A nanobody against an AsnC/Lrp ligand binding domain

The starting design was a nanobody that lay across a helix and the neighbouring strands of its target, an AsnC/Lrp ligand binding domain-containing transcription regulator from Mesorhizobium. All structures and outcomes here were computed from predicted interfaces, not measured.

Target sequence: MIQAGKTGLDDFMSISDERPIGCPQTVIVEVTAKSGKLDLLDGMKRRFLNCPQVQQCYHVTGEADFILLINTRDMGEYTSLTRQLFFKEGNVKSFRTCVIMEEVKSVGPIPL

Starting nanobody: EVQLVESGGGLVQAGGSLRLSCVASGINVELQLLAWYRQPPGNERDWVATILGGITYYADSVKGRFTVSRDNAKNTLYLQMNSLEPEDTATYYCWDVDSFIWGQGTLVTVSS

Structure prediction before any mutation:
């Protein structure tokens, strides 16, 4: 039940046949943790793993601690998701959203 | 300290127009992921529009009627609302997504 409210629409029952296909909003998100403690980072990893919109999650070196690839239906879903995913998560210090303008190269062969 | 101050709300008849302003301090509107949300009376906040790096995104219910813009010299985000309908009645909020800072809101009432 995604947009159901008290305004009188019952459960949204015909969803699977009418959902848009092939037009997800895709963003890359850099996430910086408040603490590097392993139990807190593991908690963040579990939250990201359990979020269906998080398509990829990498624990990285450098200024950011995680790089996420997030798919949503539109930017509205994404901006609302940031509250649940990052604001509610106690160990997130900051995040930065990068909208993909063009996939210049997606999946290439591994050089030998 | 991040602050966002909305203004420009008021009473307007259906079919009319309003321009809302969100004056920012403590952030640079050019570089931030910023959004407009609205809260109809007795309802939850709904996403209206998002801007990042000059790219704008709109909820389906407002596409073609609302336009987001910014004035970087005044550090101000705008929402131009045209062809207003009674269903657009709400308190409108500006939101800095990265900092989770909301403005105080500005009330828009559209009479039929």
């Amino acid at each position: 039940m995604i947009q159901a409210g008290k305004t009188g629409l019952d459960d949204f029952m015909s969803i699977s046949d009418e959902r848009p296909i092939g037009c997800p909003q895709t963003v890359i998100v850099e996430v910086t943790a408040k603490s590097g403690k392993l139990d807190l980072l593991d908690g963040m990893k579990r939250r990201f793993l359990n979020c269906p919109q998080v398509q990829q999650c990498y624990h990285v070196t450098g200024e950011a601690d995680f790089i996420l690839l997030i798919n949503t239906r539109d930017m509205g879903e994404y901006t609302s998701l940031t509250r649940q995913l990052f604001f509610k998560e106690g160990n997130v210090k900051s995040f930065r959203t990068c909208v993909i303008m063009e996939e210049v190269k997606s999946v290439g062969p591994i050089p030998l | 300290e991040v602050q966002l101050v909305e203004s420009g709300g008021g009473l307007v008849q259906a079919g009319g127009s309003l321009r809302l302003s969100c004056v920012a301090s403590g952030i640079n509107v050019e570089l931030q992921l910023l959004a407009w949300y609205r809260q109809p009376p007795g309802n939850e906040r709904d996403w209206v529009a998002t801007i990042l790096g000059g790219i704008t995104y709109y909820a389906d219910s407002v596409k073609g009627r609302f336009t987001v813009s910014r004035d970087n010299a005044k550090n101000t985000l705008y929402l131009q609302m045209n062809s207003l309908e009674p269903e657009d009645t709400a308190t409108y909020y500006c939101w800095d997504v990265d900092s989770f800072i909301w403005g105080q809101g500005t009330l828009v009432t559209v009479s039929s």

Numbering runs sequentially along each chain, not by an antibody scheme. In the binder's framework, Tyr37 hydrogen bonded to the target's helical Thr79 and Ser80, while Trp47 covered Met75 and Gly76. CDR1 and CDR2 reached the target's Met75, Thr79, Thr97, Val99 and Met101, and CDR3 met Thr79, Thr82, Arg83, Phe86, Phe87 and Phe95. Each mutant was made from, and compared with, the best design so far, called the template.

The first mutant changed aspartate 98 to tyrosine in CDR3, and predicted affinity improved greatly. The aspartate had only grazed the target's Phe95. Tyrosine lay along the strand formed by Phe95, Arg96 and Thr97 and hydrogen bonded to the backbone of Thr97. A broad ring with a polar tip probably suited a strand offering both surface to cover and a backbone partner. This mutant became the template.

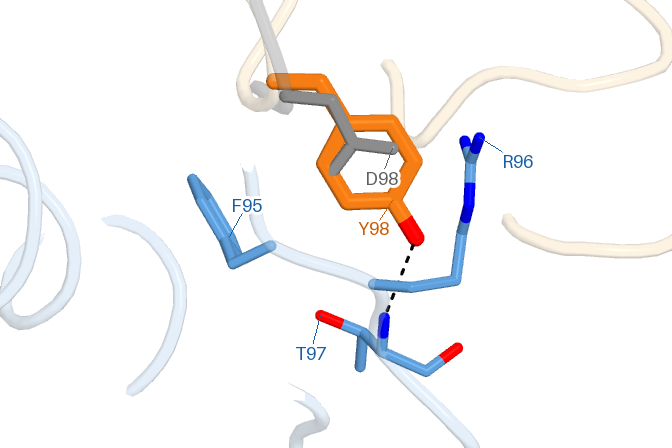
Aspartate 98 to tyrosine beside Phe95, Arg96 and Thr97, with the old side chain gray, the new one orange and the target's residues blue. Dashes in these pictures mark polar contacts in a single prediction; the text counts only contacts that most of the models share.

Changing isoleucine 55 to arginine in CDR2, along with tyrosine 98 to phenylalanine, gave a mutant predicted to bind far less avidly than the template. No reliable placement emerged. The edits put a charge where Ile55 had met the target's Met101 and removed the hydroxyl of Tyr98; this mutant alone could not separate their effects.

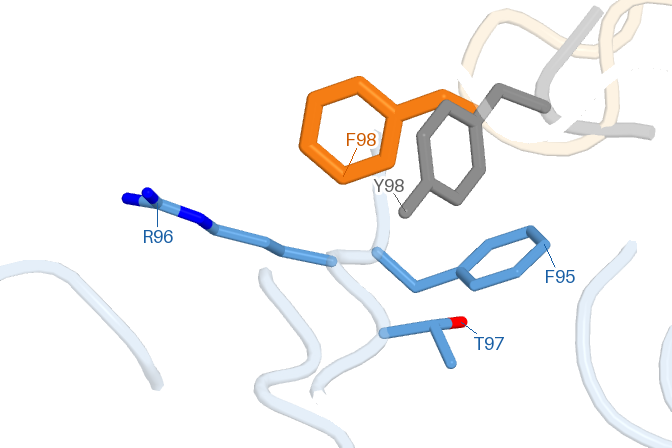
Tyrosine 98 to phenylalanine, with the target's Phe95, Arg96 and Thr97.

Leucine 33 to methionine in CDR1, paired with tyrosine 57 to arginine in CDR2, was predicted to destabilize the complex severely. In the template, Leu33 lightly brushed the target's Met75, Tyr78, Thr79 and Thr97, and Tyr57 rested on Met75. Arginine may be a poor neighbour for methionine, but the mutant's position was too uncertain to test that idea.

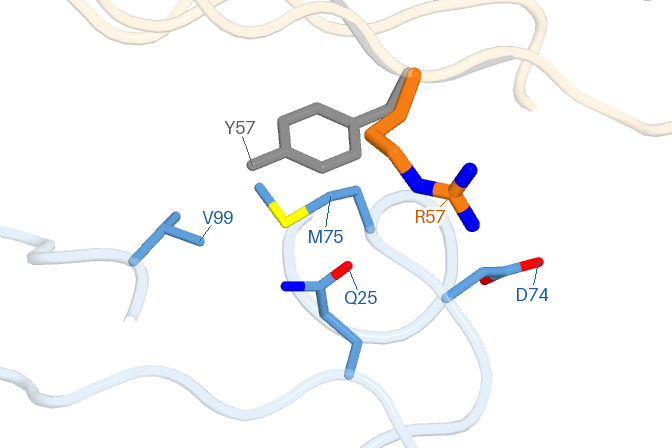
Tyrosine 57 to arginine, overlaid on the template's pose near the target's Gln25, Asp74, Met75 and Val99.

Threonine 50 to tryptophan in CDR2, with tyrosine 98 to arginine, produced much looser predicted binding and no dependable pose. The small Thr50 had sat against the target's Met75, where tryptophan might not fit. Arginine at 98 gave up the ring and would bring positive charge near the target's Arg96. Either could have been responsible.

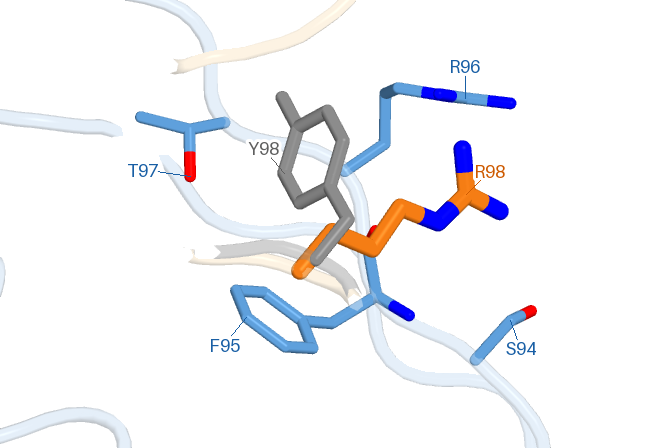
Tyrosine 98 to arginine, overlaid on the template's pose beside the target's Phe95, Arg96 and Thr97.

With tyrosine 98 to phenylalanine alone, predicted affinity fell steeply. The binder could no longer be placed with confidence, although only a hydroxyl had gone. That group plausibly supplied the hydrogen bond to the target's Thr97 backbone. This cannot be the whole explanation, since the starting design had docked without that bond.

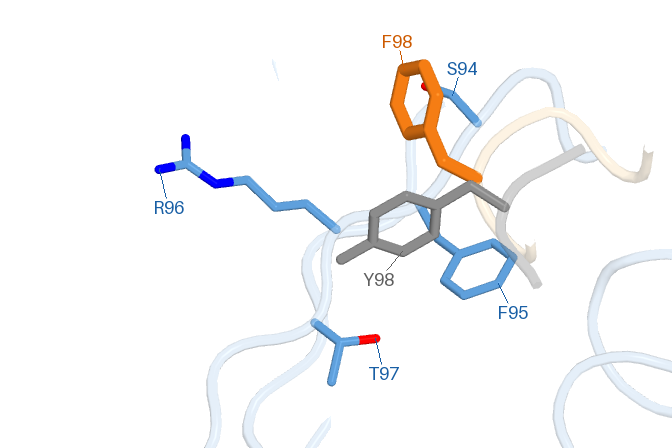
Tyrosine 98 to phenylalanine, with the target's Ser94, Phe95, Arg96 and Thr97.

The phenylalanine 100 to tryptophan mutant, in CDR3, was expected to bind about as well as the template. The larger ring kept the target's Phe86, Phe87 and Phe95 as neighbours but left Thr82 and Arg83. The aromatic patch apparently accepted either ring, and the template was kept.

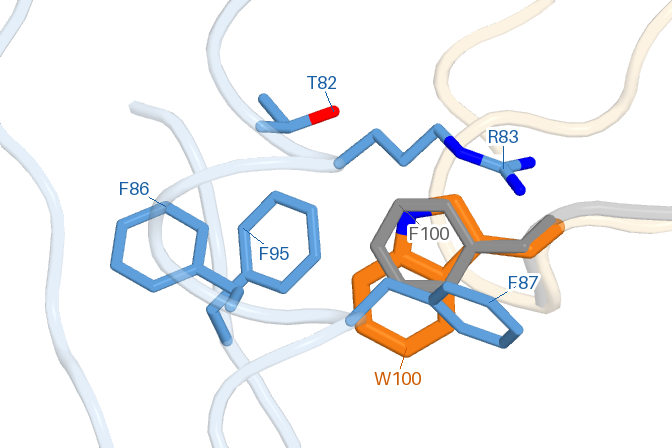
Phenylalanine 100 to tryptophan among the target's Thr82, Arg83, Phe86, Phe87 and Phe95.

Leucine 33 to isoleucine was computed to destabilize the complex greatly, leaving its arrangement unresolved. Leucine's faint contacts with the target's Met75, Tyr78, Thr79 and Thr97 did not explain so large an effect. Isoleucine branches closer to the backbone, which may have disturbed the binder's own structure in this template.

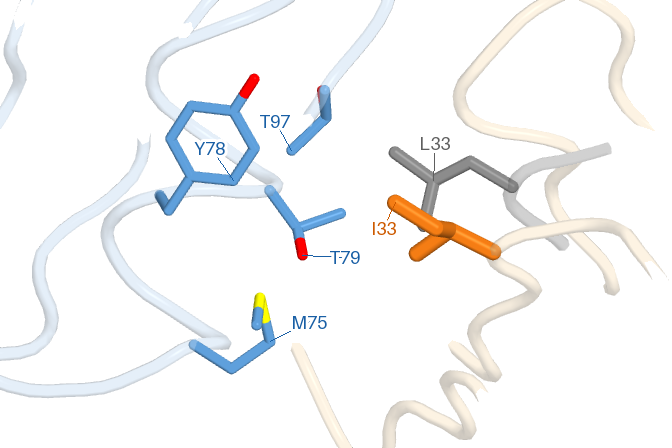
Leucine 33 to isoleucine near the target's Met75, Tyr78, Thr79 and Thr97.

Leucine 33 to arginine, together with phenylalanine 100 to asparagine, produced far looser modelled binding. No trustworthy pose remained. Asparagine could hardly cover the target's Phe86, Phe87 and Phe95 as the ring had, but position 33 had already proved sensitive, so the loss could not be assigned to position 100.

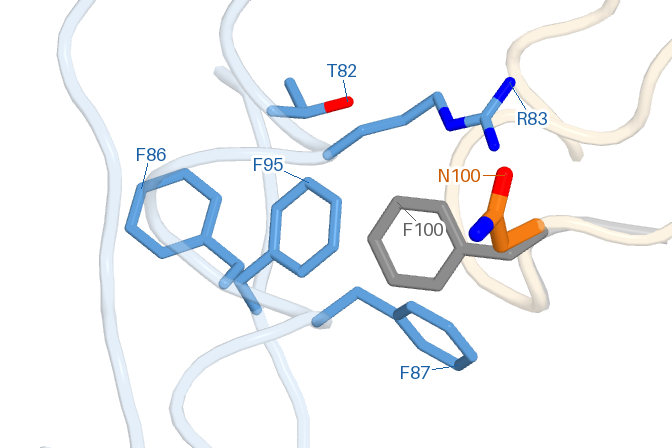
Phenylalanine 100 to asparagine, overlaid on the template's pose near the target's Arg83, Phe86, Phe87 and Phe95.

After threonine 50 to glycine and tyrosine 98 to tryptophan, predicted affinity dropped sharply and the docking became uncertain. Glycine removed the side chain that had touched the target's Met75. Tryptophan can donate a hydrogen bond, but from a different place than tyrosine, so it may have missed the target's Thr97 backbone. Their shares in the loss were unknown.

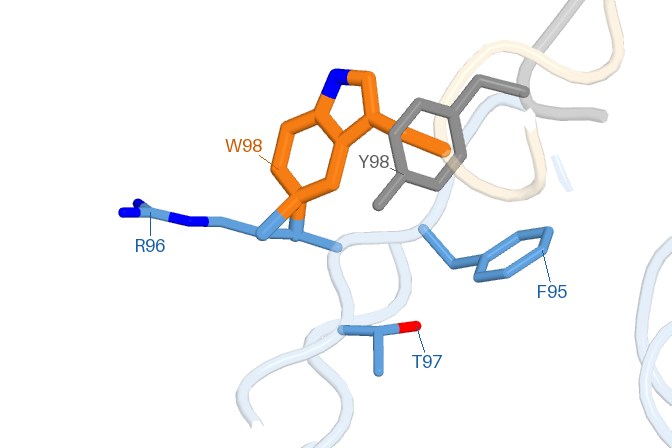
Tyrosine 98 to tryptophan beside the target's Phe95, Arg96 and Thr97.

The tyrosine 98 to isoleucine mutant was expected to bind much less avidly than the template, and it found no settled position. Isoleucine offered the target's strand from Phe95 to Thr97 neither a flat ring nor a polar tip. As with phenylalanine, hydrophobic character alone seemed insufficient.

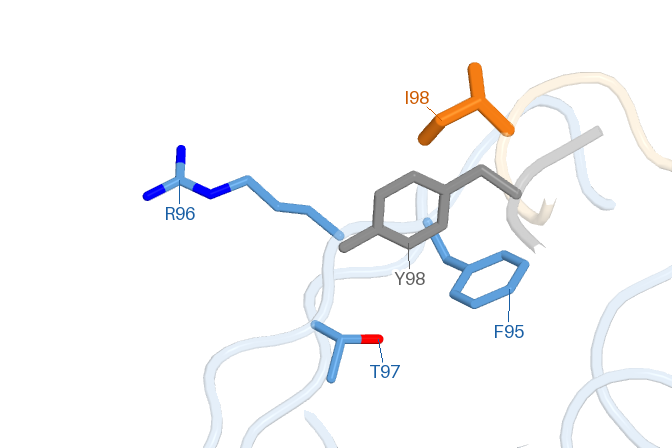
Tyrosine 98 to isoleucine beside the target's Phe95, Arg96 and Thr97.

Combining leucine 33 to serine with tyrosine 57 to isoleucine strongly destabilized the predicted complex. Both edits shrank side chains around the target's Met75, which may have left it poorly covered. Without a credible pose, neither edit could be singled out.

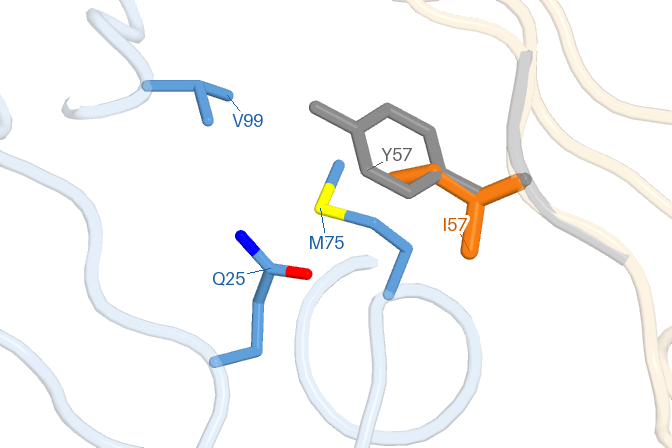
Tyrosine 57 to isoleucine, overlaid on the template's pose near the target's Gln25, Met75 and Val99.

Valine 97 to alanine in CDR3 produced much looser computed binding. Valine had nestled against the target's Thr79 and Thr82, whereas alanine only skimmed Phe95. The binder's Leu33, Tyr37 and Trp47 gained contact with the helix, but Tyr37 lost its hydrogen bond to Thr79, Trp47 left Asp74, and Tyr98 left Phe95. Valine's bulk probably kept these neighbours properly seated.

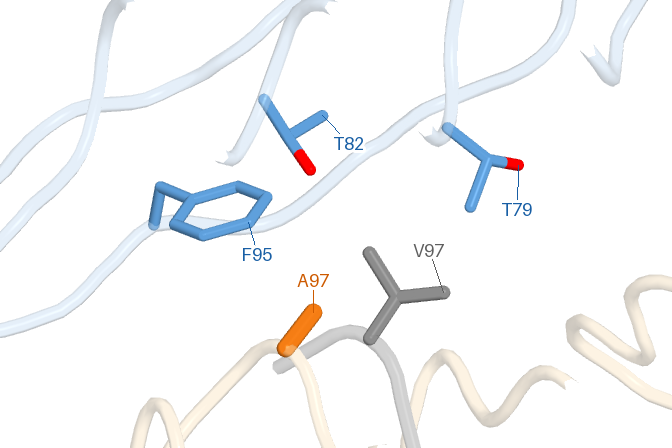
Valine 97 to alanine, with the target's Thr79, Thr82 and Phe95.

With leucine 52 to phenylalanine in CDR2, predicted affinity diminished greatly. The ring kept leucine's contact with the target's Thr97 and added Val99, while the binder's Val97 gained Phe95. These contacts did not explain the decline, a reminder that touching more of a target need not mean fitting it better.

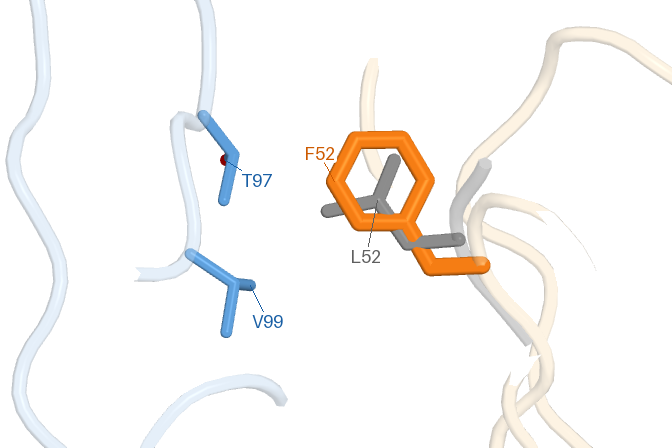
Leucine 52 to phenylalanine, with the target's Thr97 and Val99.

The mutant with glycine 53 to aspartate and tyrosine 57 to phenylalanine, both in CDR2, was predicted to bind more avidly than the template. Position 53 had no persistent target contact before or after. Phe57 stayed on the target's Met75 and also reached Val99, both natural partners for a nonpolar ring. Neither edit could be credited alone, and both passed into the new template.

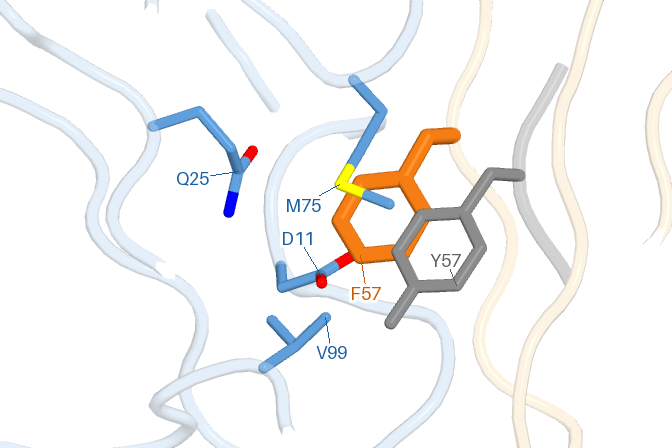
Tyrosine 57 to phenylalanine near the target's Asp11, Gln25, Met75 and Val99.

Leucine 52 to arginine, with phenylalanine 100 to tyrosine, was predicted to destabilize the complex considerably. Arg52 hydrogen bonded to the target's Thr97 backbone but came close to the like-charged Arg96. Tyr100 hydrogen bonded to the target's Arg83 and stayed against Phe87, yet left Thr82, Phe86 and Phe95. The binder's Trp95 also lost Arg83, while its Leu33 gained Thr79. Repulsion and lost packing may have outweighed the new bonds.

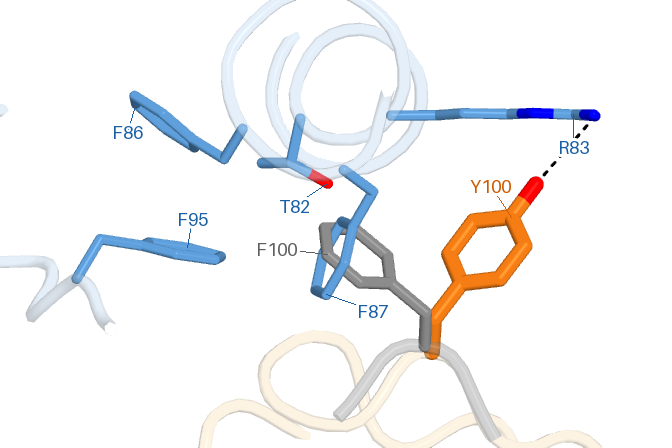
Phenylalanine 100 to tyrosine among the target's Thr82, Arg83, Phe86, Phe87 and Phe95.

Tryptophan 95 to arginine and phenylalanine 100 to aspartate, both in CDR3, produced tighter predicted binding. Tryptophan had leaned on the target's Thr79 and Arg83; arginine hydrogen bonded to the Thr79 backbone and to Thr82, while lying against the like-charged Arg83. Asp100 gave up Thr82, Phe86 and Phe95, kept Phe87, and formed a salt bridge with Arg83. The binder's Tyr37 lost its bond to Ser80. The aspartate may have offset the repulsion between the arginines, though neither edit was tested alone. The pair was carried forward.

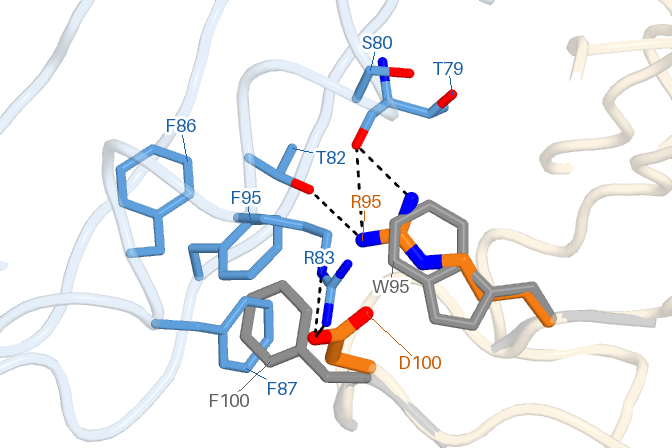
Tryptophan 95 to arginine and phenylalanine 100 to aspartate, with the target's Thr79, Thr82, Arg83 and Phe87.

With phenylalanine 57 to tyrosine, predicted affinity was essentially retained. The ring still met the target's Met75 but no longer Val99. That contact therefore seemed dispensable, hinting that Asp53 had contributed indirectly to the earlier gain, although the template had since changed. Phe57 stayed.

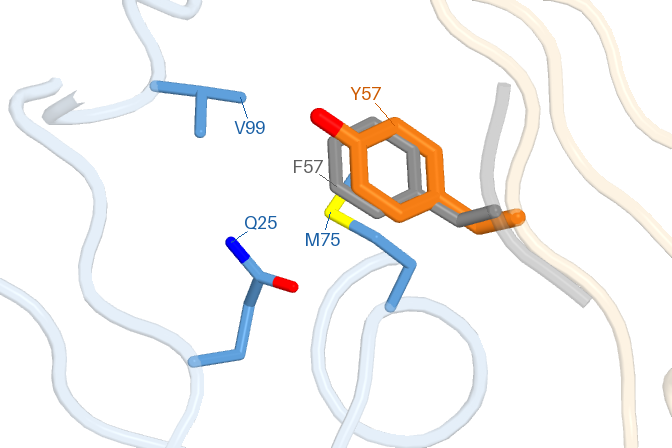
Phenylalanine 57 to tyrosine near the target's Gln25, Met75 and Val99.

The mutant with leucine 33 to isoleucine and arginine 95 to histidine was predicted to bind less avidly than the template. Ile33 settled against the target's Thr97, but the shorter His95 only brushed Thr79 and lost arginine's hydrogen bonds. The binder's Val97 traded Thr82 for Phe95, and its Leu52 gained Val99. The lost bonds were a plausible cause, but isoleucine had been costly on its own earlier.

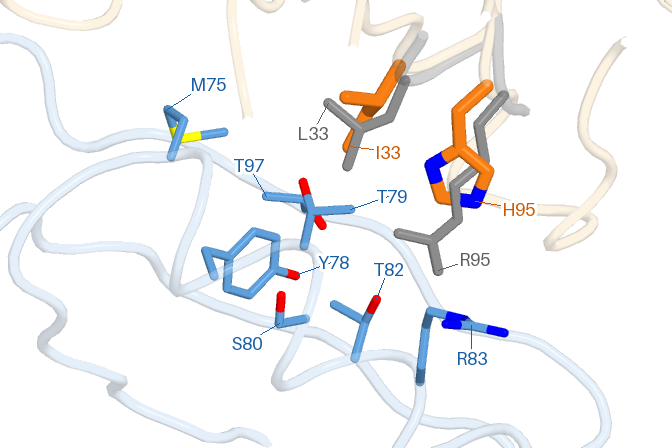
Leucine 33 to isoleucine and arginine 95 to histidine, with the target's Thr79, Thr82, Arg83 and Thr97.

The best design overall thus carried glycine 53 to aspartate, tyrosine 57 to phenylalanine, tryptophan 95 to arginine, aspartate 98 to tyrosine and phenylalanine 100 to aspartate. Its interface was confidently modelled, and its predicted binding was far better than at the start.

Final nanobody: EVQLVESGGGLVQAGGSLRLSCVASGINVELQLLAWYRQPPGNERDWVATILDGITFYADSVKGRFTVSRDNAKNTLYLQMNSLEPEDTATYYCRDVYSDIWGQGTLVTVSS

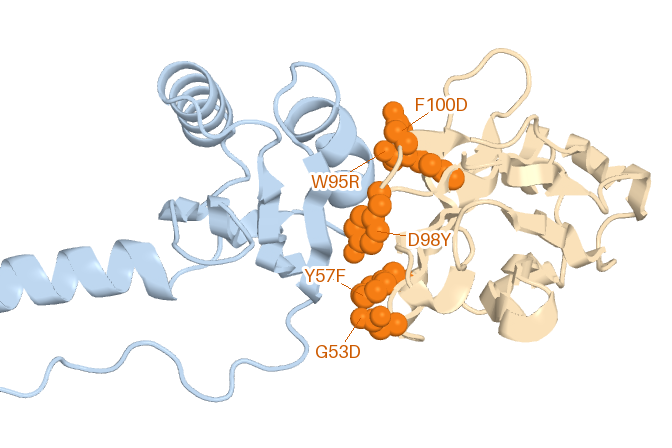
The whole final complex, with the target pale blue, the binder pale orange and the side chains that differ from the start as orange spheres.

Against this target, the predictions favor above all a tyrosine at binder position 98, covering the strand from Phe95 to Thr97 and bonding to its backbone. Along the target's helix, they favor valine at 97 against Thr79 and Thr82, and the pairing of a long hydrogen bond donor, Arg95, with an acidic Asp100 at the target's Arg83. Phenylalanine and tryptophan at 100 served about equally while Trp95 was present.

Around the target's Met75, Val99 and Met101, the favored design keeps largely nonpolar cover from Trp47, Thr50, Ile55 and either phenylalanine or tyrosine at 57. It also keeps Tyr37 bonded to the target's Thr79, and Asp53, whose role is unclear. The predictions argue against replacing the binder's Tyr98, shrinking Val97, enlarging Leu52 or altering Leu33, and, less certainly, against placing positive charge near the target's Arg96.